# Reading a nanobody's interface with a Nocardia thermonuclease family protein

The target is a thermonuclease family protein from Nocardia, possibly a single domain of it. The site is a patch of helices, strands and loops where aromatic and aliphatic side chains lie among charged ones.

Target sequence: MSRVIDGDTVAILRDSSEVKIRMLGLDTPETEDPRTPVQCFGAEAAHHATALLAHKRVLVRPDPSQDRTDRYGRLLAYVWVDGALFNLDQIAQGFGYEYTYSPSHPYRYQREFHAAARYARAHDLGLWSPATCNGVTD

Starting binder, a 118-residue nanobody: QVQLVESGGGLVQAGGSLRLSCAASGSKFKTIFMGWYRQAPGKERELVAAIIISVGAAYYADSVKGRFTISRDNAKNTVYLQMNSLKPEDTAVYYCAAIYEYDIDRYWGQGTQVTVSS

The two are predicted to dock like this:
């Protein structure tokens, strides 16, 4: 794993070239868009991703039911590290929201990611806590 | 050759209780998610309770919260659903599902019928 760009976007080296990965089903608060203020919990989500993914070997798995890349050329994928599905765990711990690009064509794990989001919210985890963002990151 | 084996379904009167179990086997990898879905006739399959094993989290659908309890025992890869205060609306086929580490597939059991009579 080459570097963490923000909480839902990382870069890896593939054949000496950098490939950007946009993690499917996950939307973390924004830190790197110059058109938008840095959102509440965005730095925390990026730091958490860095702590868990930096210098680790990751397994990157596209979802065959979804486009392989987005309009910016980023690979749309699930990221596995140390036996964990990182996309899911970020949501379950309150480091991001569940995100479905097309409700009529959902990604494979949408139901499980919704369950993780409901859990994080019900337990005031991460961005959901009144002490942090109370569920409002914009 | 992943296998998920459900048991514990049956017929029960409203207000009664049942305990479902699901044992997963046939993979050298660990599960990262195990849960119970249900499907009533003419309805879509819905997730009713799950454990997100990697973070130790238990999820419940609003329709069952406070009545159902999901648990996982020390044997790993076995989950239970304790269903209390059952209602006729809980009548459905209950399916166990699992997701394994590094595997993009979701695996299903064959289902167990739960029927709650009024």

All structures and binding effects here are computed, and none is measured. Residues are numbered sequentially along each chain, without an antibody numbering scheme. CDR1, CDR2 and CDR3 are the binder's recognition loops. Every mutation is made in the binder, and each variant is compared with its parent, the best design so far.

## 1. Positions 55 and 102

Any binding penalty from valine 55 to serine with tyrosine 102 to serine?

Result: Yes, a large predicted one, and the variant finds no reliable pose. In the parent, CDR2's Val55 rests against target Asp89 and Gln93. CDR3's Tyr102 touches target Leu59, Trp80 and Gly83, hydrogen-bonding to the Gly83 backbone. Serines offer less nonpolar surface, but either mutation could be responsible.

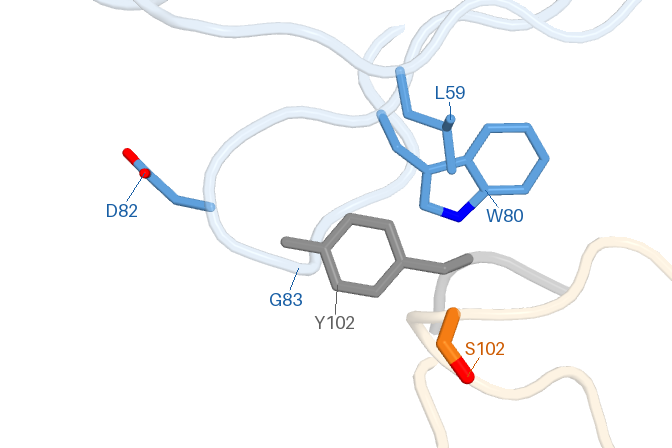
Tyrosine 102 (gray) to serine (orange), with target Leu59, Trp80, Asp82 and Gly83 in blue. The close-ups each come from a single predicted structure, whose polar contacts are dashed; the description keeps to bonds found in a majority of the models.

## 2. Position 52

Following isoleucine 52 to valine, how does binding compare with the parent's?

Result: It is predicted to be weaker. Ile52 in CDR2 spans target Leu88 and Ala116, while valine, one carbon shorter, reaches only Leu88. Binder Ile32 gains contact with target Leu85, but the lost reach apparently matters more.

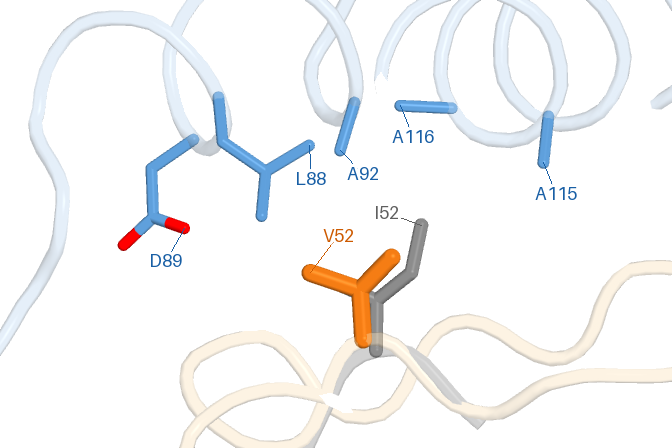
Isoleucine 52 to valine, near target Leu88 and Ala116.

## 3. Positions 32 and 58

Should isoleucine 32 to valine with alanine 58 to threonine keep, gain or lose binding?

Result: The variant is likely to keep it, so the parent stays. Valine preserves CDR1's contact with target Trp80. Position 58 in CDR2 only grazes target Tyr119 with either side chain.

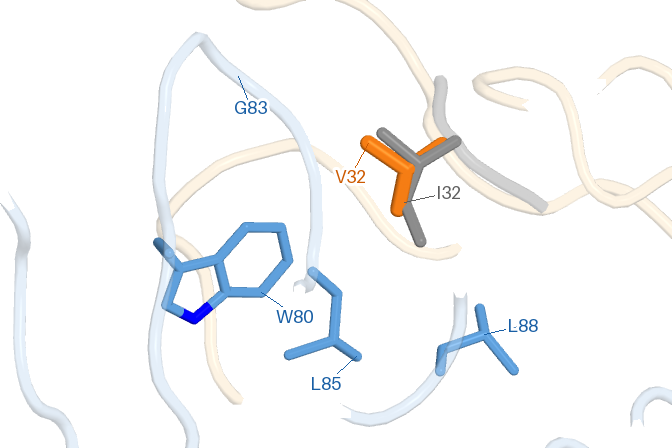
Isoleucine 32 to valine, near target Trp80, Leu85 and Leu88.

## 4. Positions 33 and 103

How would binding shift with phenylalanine 33 to tyrosine and aspartate 103 to tyrosine?

Result: It would probably weaken. CDR1's position 33 still lies against target Glu112, and CDR3's position 103 keeps its backbone hydrogen bond to target Tyr109. Binder Tyr102 loses contact with target Trp80, which may contribute, though neither mutation is isolated.

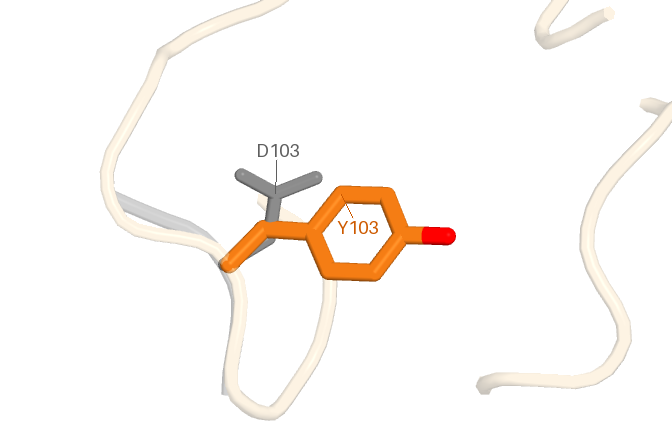
Aspartate 103 to tyrosine, with no target residue close enough to be drawn.

## 5. Positions 56 and 102

Is there a binding cost to glycine 56 to methionine with tyrosine 102 to arginine?

Result: None is predicted, and no bonus either. Position 56 in CDR2 stays marginal to target Tyr119. Arg102 retains target Leu59 but gives up Trp80 and Gly83, while binder Ile32 picks up target Leu85. The tyrosine's contacts look dispensable.

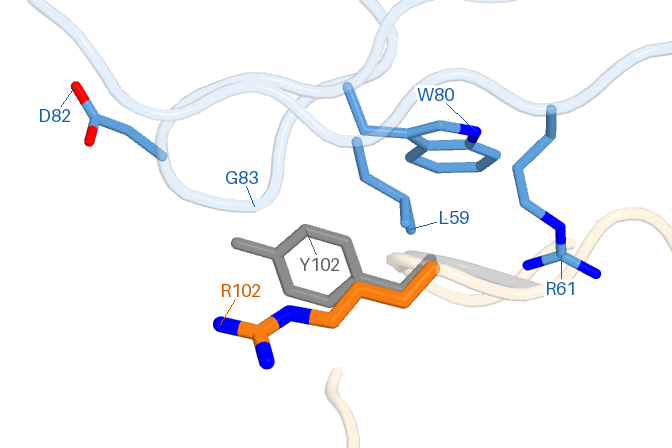
Tyrosine 102 to arginine, near target Leu59, Arg61, Trp80 and Gly83.

## 6. Position 59

After tyrosine 59 to arginine, how does the binder compare with the parent?

Result: It is predicted to bind far worse, with no dependable pose. The binder's Tyr59, in CDR2, lies against target Ala115 and Arg118. Arginine would put a positive charge beside Arg118, so repulsion is a plausible cause.

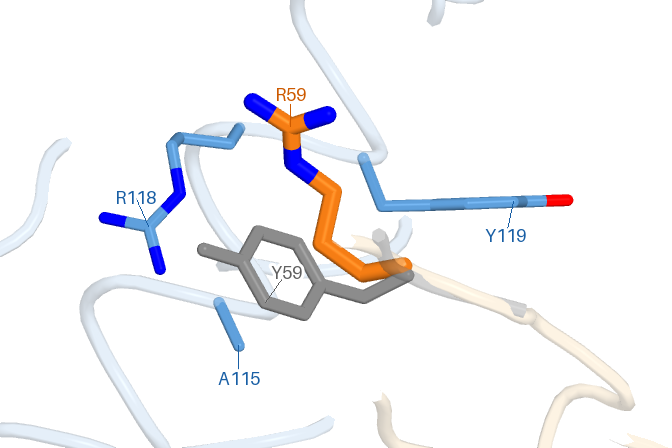
Tyrosine 59 to arginine, near target Ala115, Arg118 and Tyr119.

## 7. Positions 57 and 99

Is alanine 57 to threonine with isoleucine 99 to lysine expected to keep, gain or lose binding?

Result: It is likely to lose a great deal. Thr57 in CDR2 still meets target Tyr119. Lys99 in CDR3 keeps contact with target Tyr109 and Glu112 and adds a hydrogen bond to the target's Arg108 backbone.

However, hydrogen bonds from binder Tyr37 to target Glu112 and from the binder's Ile104 backbone to target Tyr109 disappear, and binder Arg106 comes close to the like-charged target Arg111. The lysine may disturb this polar network, although threonine could share the blame.

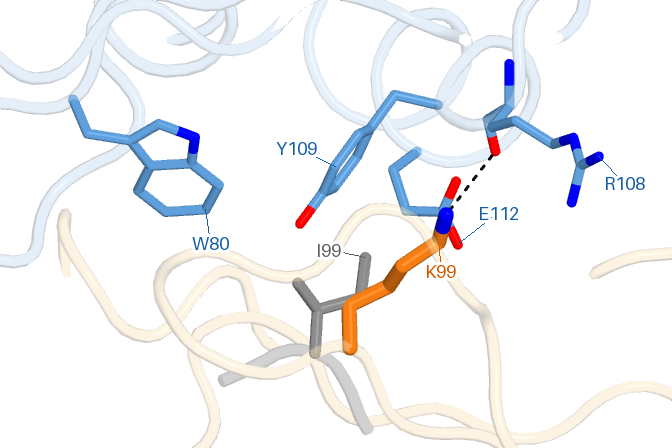
Isoleucine 99 to lysine, near target Arg108, Tyr109 and Glu112.

## 8. Positions 102 and 105

What would tyrosine 102 to glycine with aspartate 105 to asparagine do to binding?

Result: Binding would probably strengthen, and this variant becomes the parent. Gly102 trades the tyrosine's contacts for a backbone hydrogen bond to target Arg61. Also in CDR3, Asn105 replaces a salt bridge to target Arg108 with a hydrogen bond. Glycine's flexibility may let the loop settle better, but the credit belongs to the pair.

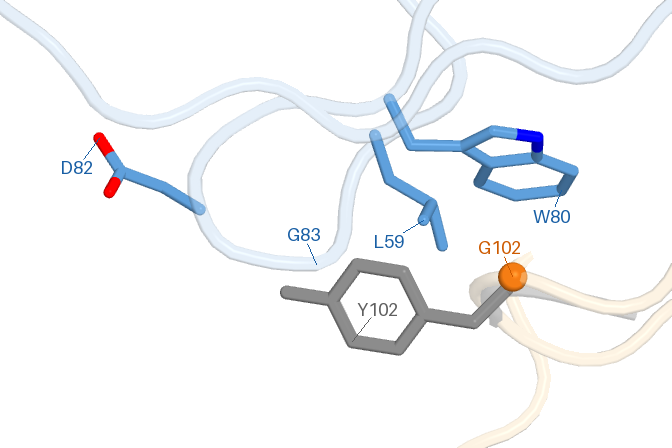
Tyrosine 102 to glycine, near target Leu59, Trp80 and Gly83.

## 9. Positions 52 and 57

Any binding penalty from isoleucine 52 to valine with alanine 57 to glycine?

Result: Yes, a penalty is predicted. Val52 again misses target Ala116, and Gly57 lacks the methyl group that meets target Tyr119. Binder Asn105 loses its hydrogen bond to target Arg108, while binder Ile104 gains contact with target Tyr109. Valine is unfavorable alone in variant 2, so glycine's share is uncertain.

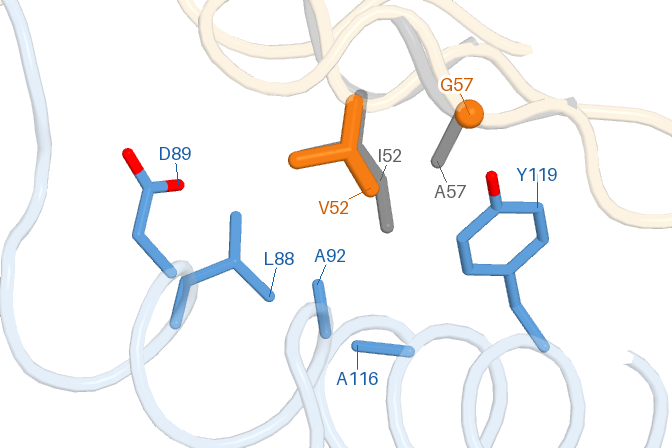
Isoleucine 52 to valine and alanine 57 to glycine, near target Leu88, Ala116 and Tyr119.

## 10. Position 58

Following alanine 58 to threonine alone, how does binding compare with the parent's?

Result: It is predicted to be comparable, and the parent stays. Both side chains hardly reach target Tyr119, so threonine's extra bulk and hydroxyl seem to have little to act on.

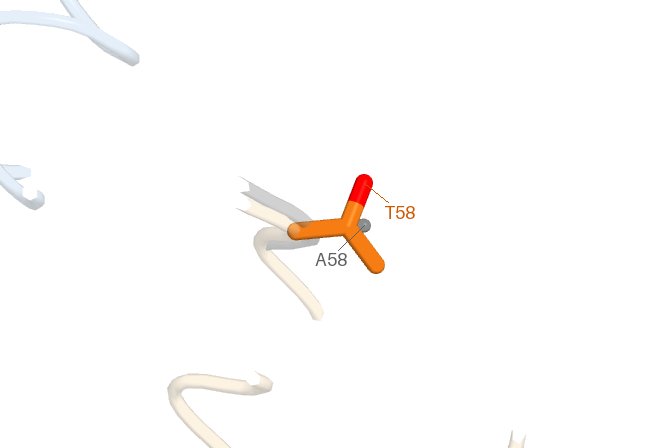
Alanine 58 to threonine, with no target residue near enough to be drawn.

## 11. Positions 58 and 59

Should alanine 58 to tyrosine with tyrosine 59 to histidine keep, gain or lose binding?

Result: The variant is likely to keep it, without displacing the parent. Even tyrosine at 58 only brushes target Tyr119. His59, a smaller and mostly uncharged ring, preserves the contacts with target Ala115 and Arg118. Binder Asn105 loses its hydrogen bond to target Arg108 with no evident net cost.

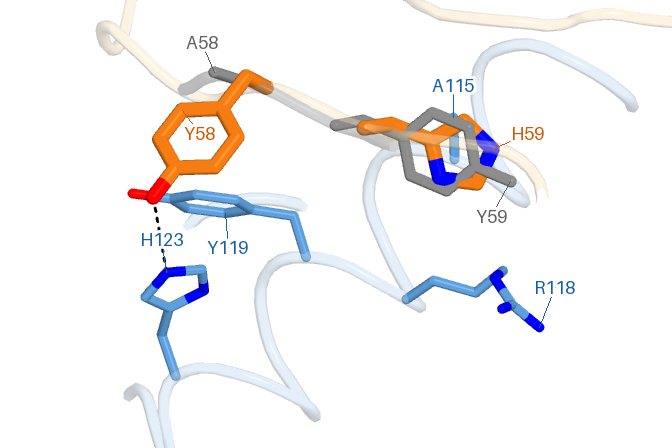
Tyrosine 59 to histidine and alanine 58 to tyrosine, near target Ala115, Arg118 and Tyr119.

## 12. Position 99

How would binding shift if the binder took on isoleucine 99 to leucine?

Result: It would probably strengthen, and Leu99 passes into the new parent. Both isomers touch target Tyr109 and Glu112. Elsewhere, binder Ser54 gains contact with target Ala84, and binder Glu101 hydrogen-bonds to the target's Gly83 backbone. Removing the branch next to the backbone may let the loops seat better.

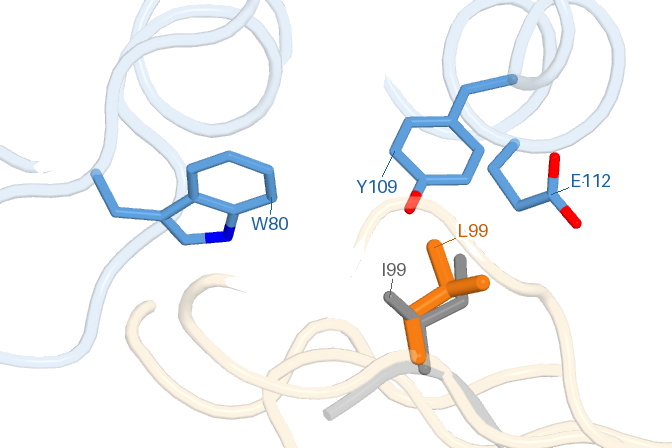
Isoleucine 99 to leucine, near target Trp80, Tyr109 and Glu112.

## 13. Positions 32 and 102

Is there a binding cost to isoleucine 32 to tryptophan with glycine 102 to tryptophan?

Result: No cost is predicted, nor any gain, so the parent stays. Trp32 keeps target Trp80 and Leu85, drops Ala84 and adds Leu88 and Tyr109. Trp102 retains the backbone bond to target Arg61 and lies along target Leu59, Val60 and Arg61.

Binder Lys30 now reaches target Gly83, but binder Glu101 loses its hold on that residue, and binder Asp103 loses its backbone bond to target Tyr109. Gains and losses appear to cancel.

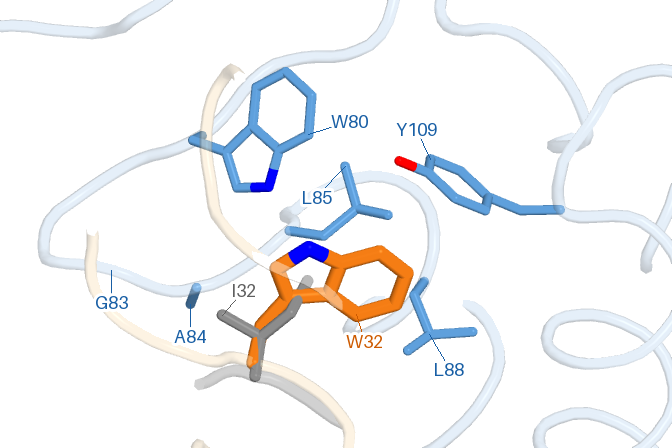
Isoleucine 32 to tryptophan, near target Trp80, Leu85, Leu88 and Tyr109.

## 14. Positions 59 and 99

After tyrosine 59 to glycine with leucine 99 to alanine, how does the binder compare with the parent?

Result: It is predicted to bind better and becomes the parent. Gly59 gives up target Arg118 and only skims Ala115, while Ala99 keeps target Tyr109 but leaves Glu112. New contacts form between binder Lys30 and target Gly83, binder Phe33 and target Tyr109, and binder framework Leu47 and target Arg111. Less bulk may allow a closer fit, though the two mutations cannot be separated.

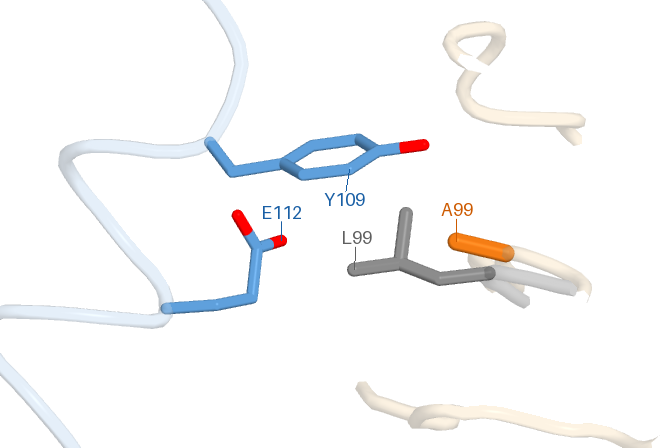
Leucine 99 to alanine, near target Tyr109 and Glu112.

## 15. Positions 55 and 57

Is valine 55 to threonine with alanine 57 to glutamate expected to keep, gain or lose binding?

Result: It is likely to lose heavily, and no trustworthy pose emerges. Threonine swaps a methyl for a hydroxyl where valine meets target Asp89 and Gln93. Glutamate puts a long, charged side chain where alanine meets target Tyr119. Either could spoil a close nonpolar fit.

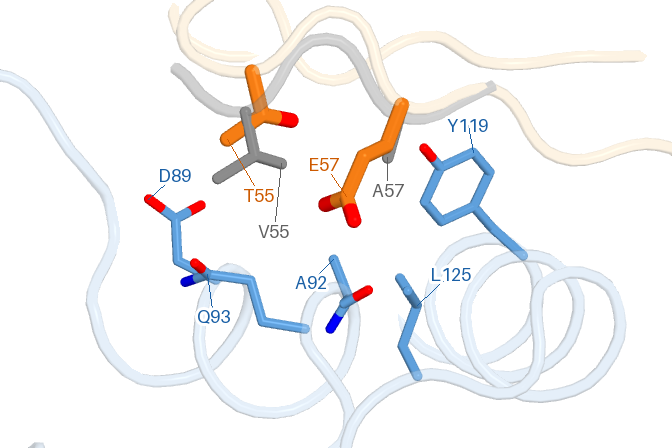
Valine 55 to threonine and alanine 57 to glutamate, laid onto the parent's pose near target Asp89, Gln93 and Tyr119.

## 16. Positions 52 and 55

What would isoleucine 52 to leucine with valine 55 to leucine do to binding?

Result: Binding would likely weaken sharply. Leu52 still touches target Leu88 and Ala116, and Leu55 target Asp89 and Gln93. Farther off, binder Lys30 leaves target Gly83, and binder Asn105 loses a backbone bond to target Tyr109. The local contacts do not explain the drop, though altered side-chain shape may shift the binder.

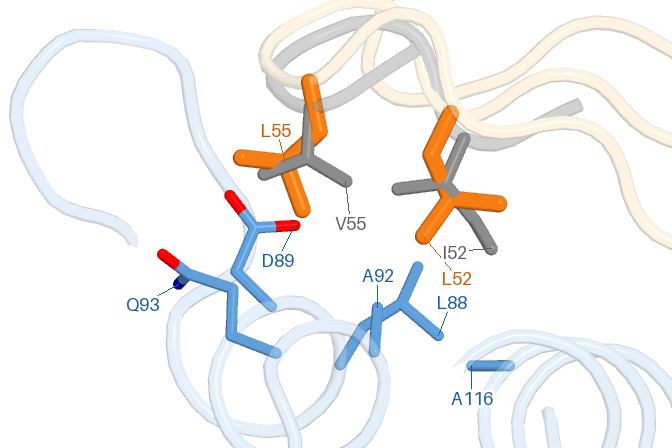
Isoleucine 52 and valine 55, each to leucine, near target Leu88, Asp89, Gln93 and Ala116.

## 17. Position 30

Any binding penalty from lysine 30 to histidine?

Result: None is predicted, and no bonus either, so Lys30 stays. Both residues rest against target Gly83 from CDR1, which suggests that this contact does not need lysine's charge.

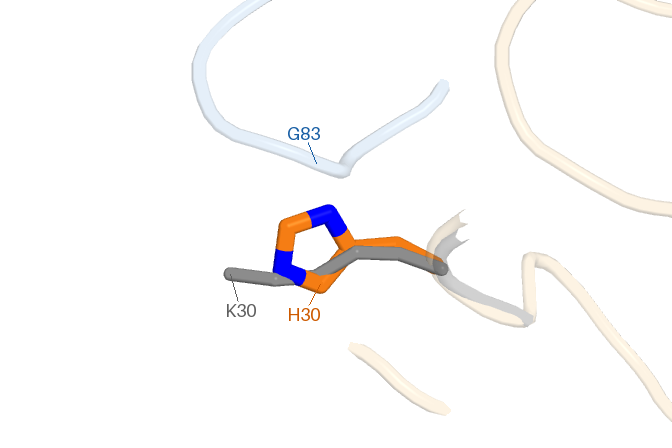
Lysine 30 to histidine, beside target Gly83.

## 18. Positions 32 and 101

Following isoleucine 32 to leucine with glutamate 101 to threonine, how does binding compare with the parent's?

Result: It is predicted to be far weaker. Leu32 keeps target Trp80 and Leu85 and trades Ala84 for Leu88 and Tyr109. The shorter Thr101 in CDR3 still touches target Trp80 and Gly83 but loses Leu59 and the hydrogen bond to the Gly83 backbone. Binder Lys30 also leaves target Gly83. Position 32 tolerates other substitutions, which points tentatively to threonine, although variant 13 loses the same bond without a net penalty.

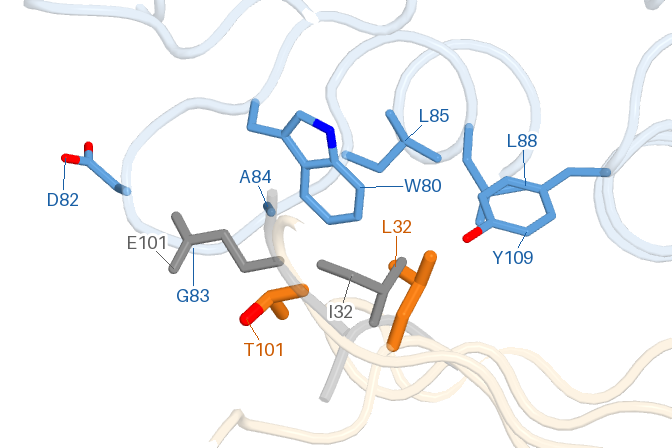
Isoleucine 32 to leucine and glutamate 101 to threonine, near target Trp80, Gly83, Leu85 and Leu88.

## The best design

Variant 14 is the best overall, with a confidently modelled interface and far better predicted binding than the start. It carries tyrosine 59 to glycine, isoleucine 99 to alanine (by way of leucine), tyrosine 102 to glycine and aspartate 105 to asparagine.

Final sequence: QVQLVESGGGLVQAGGSLRLSCAASGSKFKTIFMGWYRQAPGKERELVAAIIISVGAAGYADSVKGRFTISRDNAKNTVYLQMNSLKPEDTAVYYCAAAYEGDINRYWGQGTQVTVSS

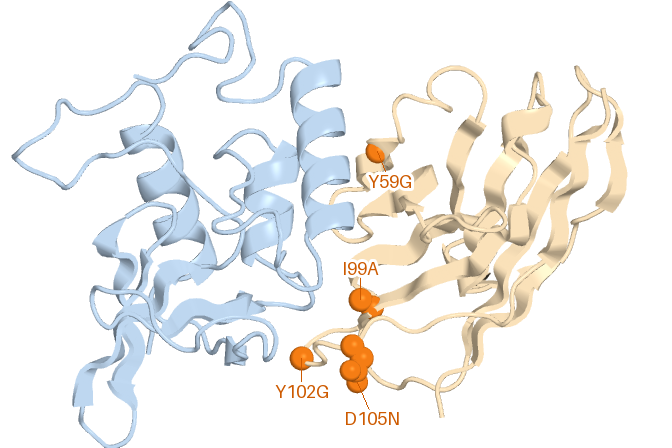
The final complex, with the target pale blue, the binder pale orange and side chains that differ from the start as orange spheres.

## What does this target want from a binder?

The predictions favor keeping CDR2's nonpolar contacts: Ile52 across target Leu88 and Ala116, Val55 against target Asp89 and Gln93, and Ala57 against target Tyr119. Every variant altering these positions fares worse, though only position 52 is tested alone.

Near target Trp80, they favor a hydrophobic residue at binder position 32 and the long Glu101. Binder Phe33 lies against target Tyr109 and Glu112. The modelled polar anchors are binder Tyr37 and Arg106 to target Glu112, binder Ser54 to target Asp89, and the backbone of binder residues 103 to 105 to target Arg108 and Tyr109.

Small residues at binder positions 59, 99 and 102 are favored in the combinations tried, along with neutral asparagine at 105. Positions 30, 56 and 58 accept their substitutions without evident benefit. The predictions argue against arginine at 59, probably against lysine at 99, and against assuming that larger side chains bring tighter binding.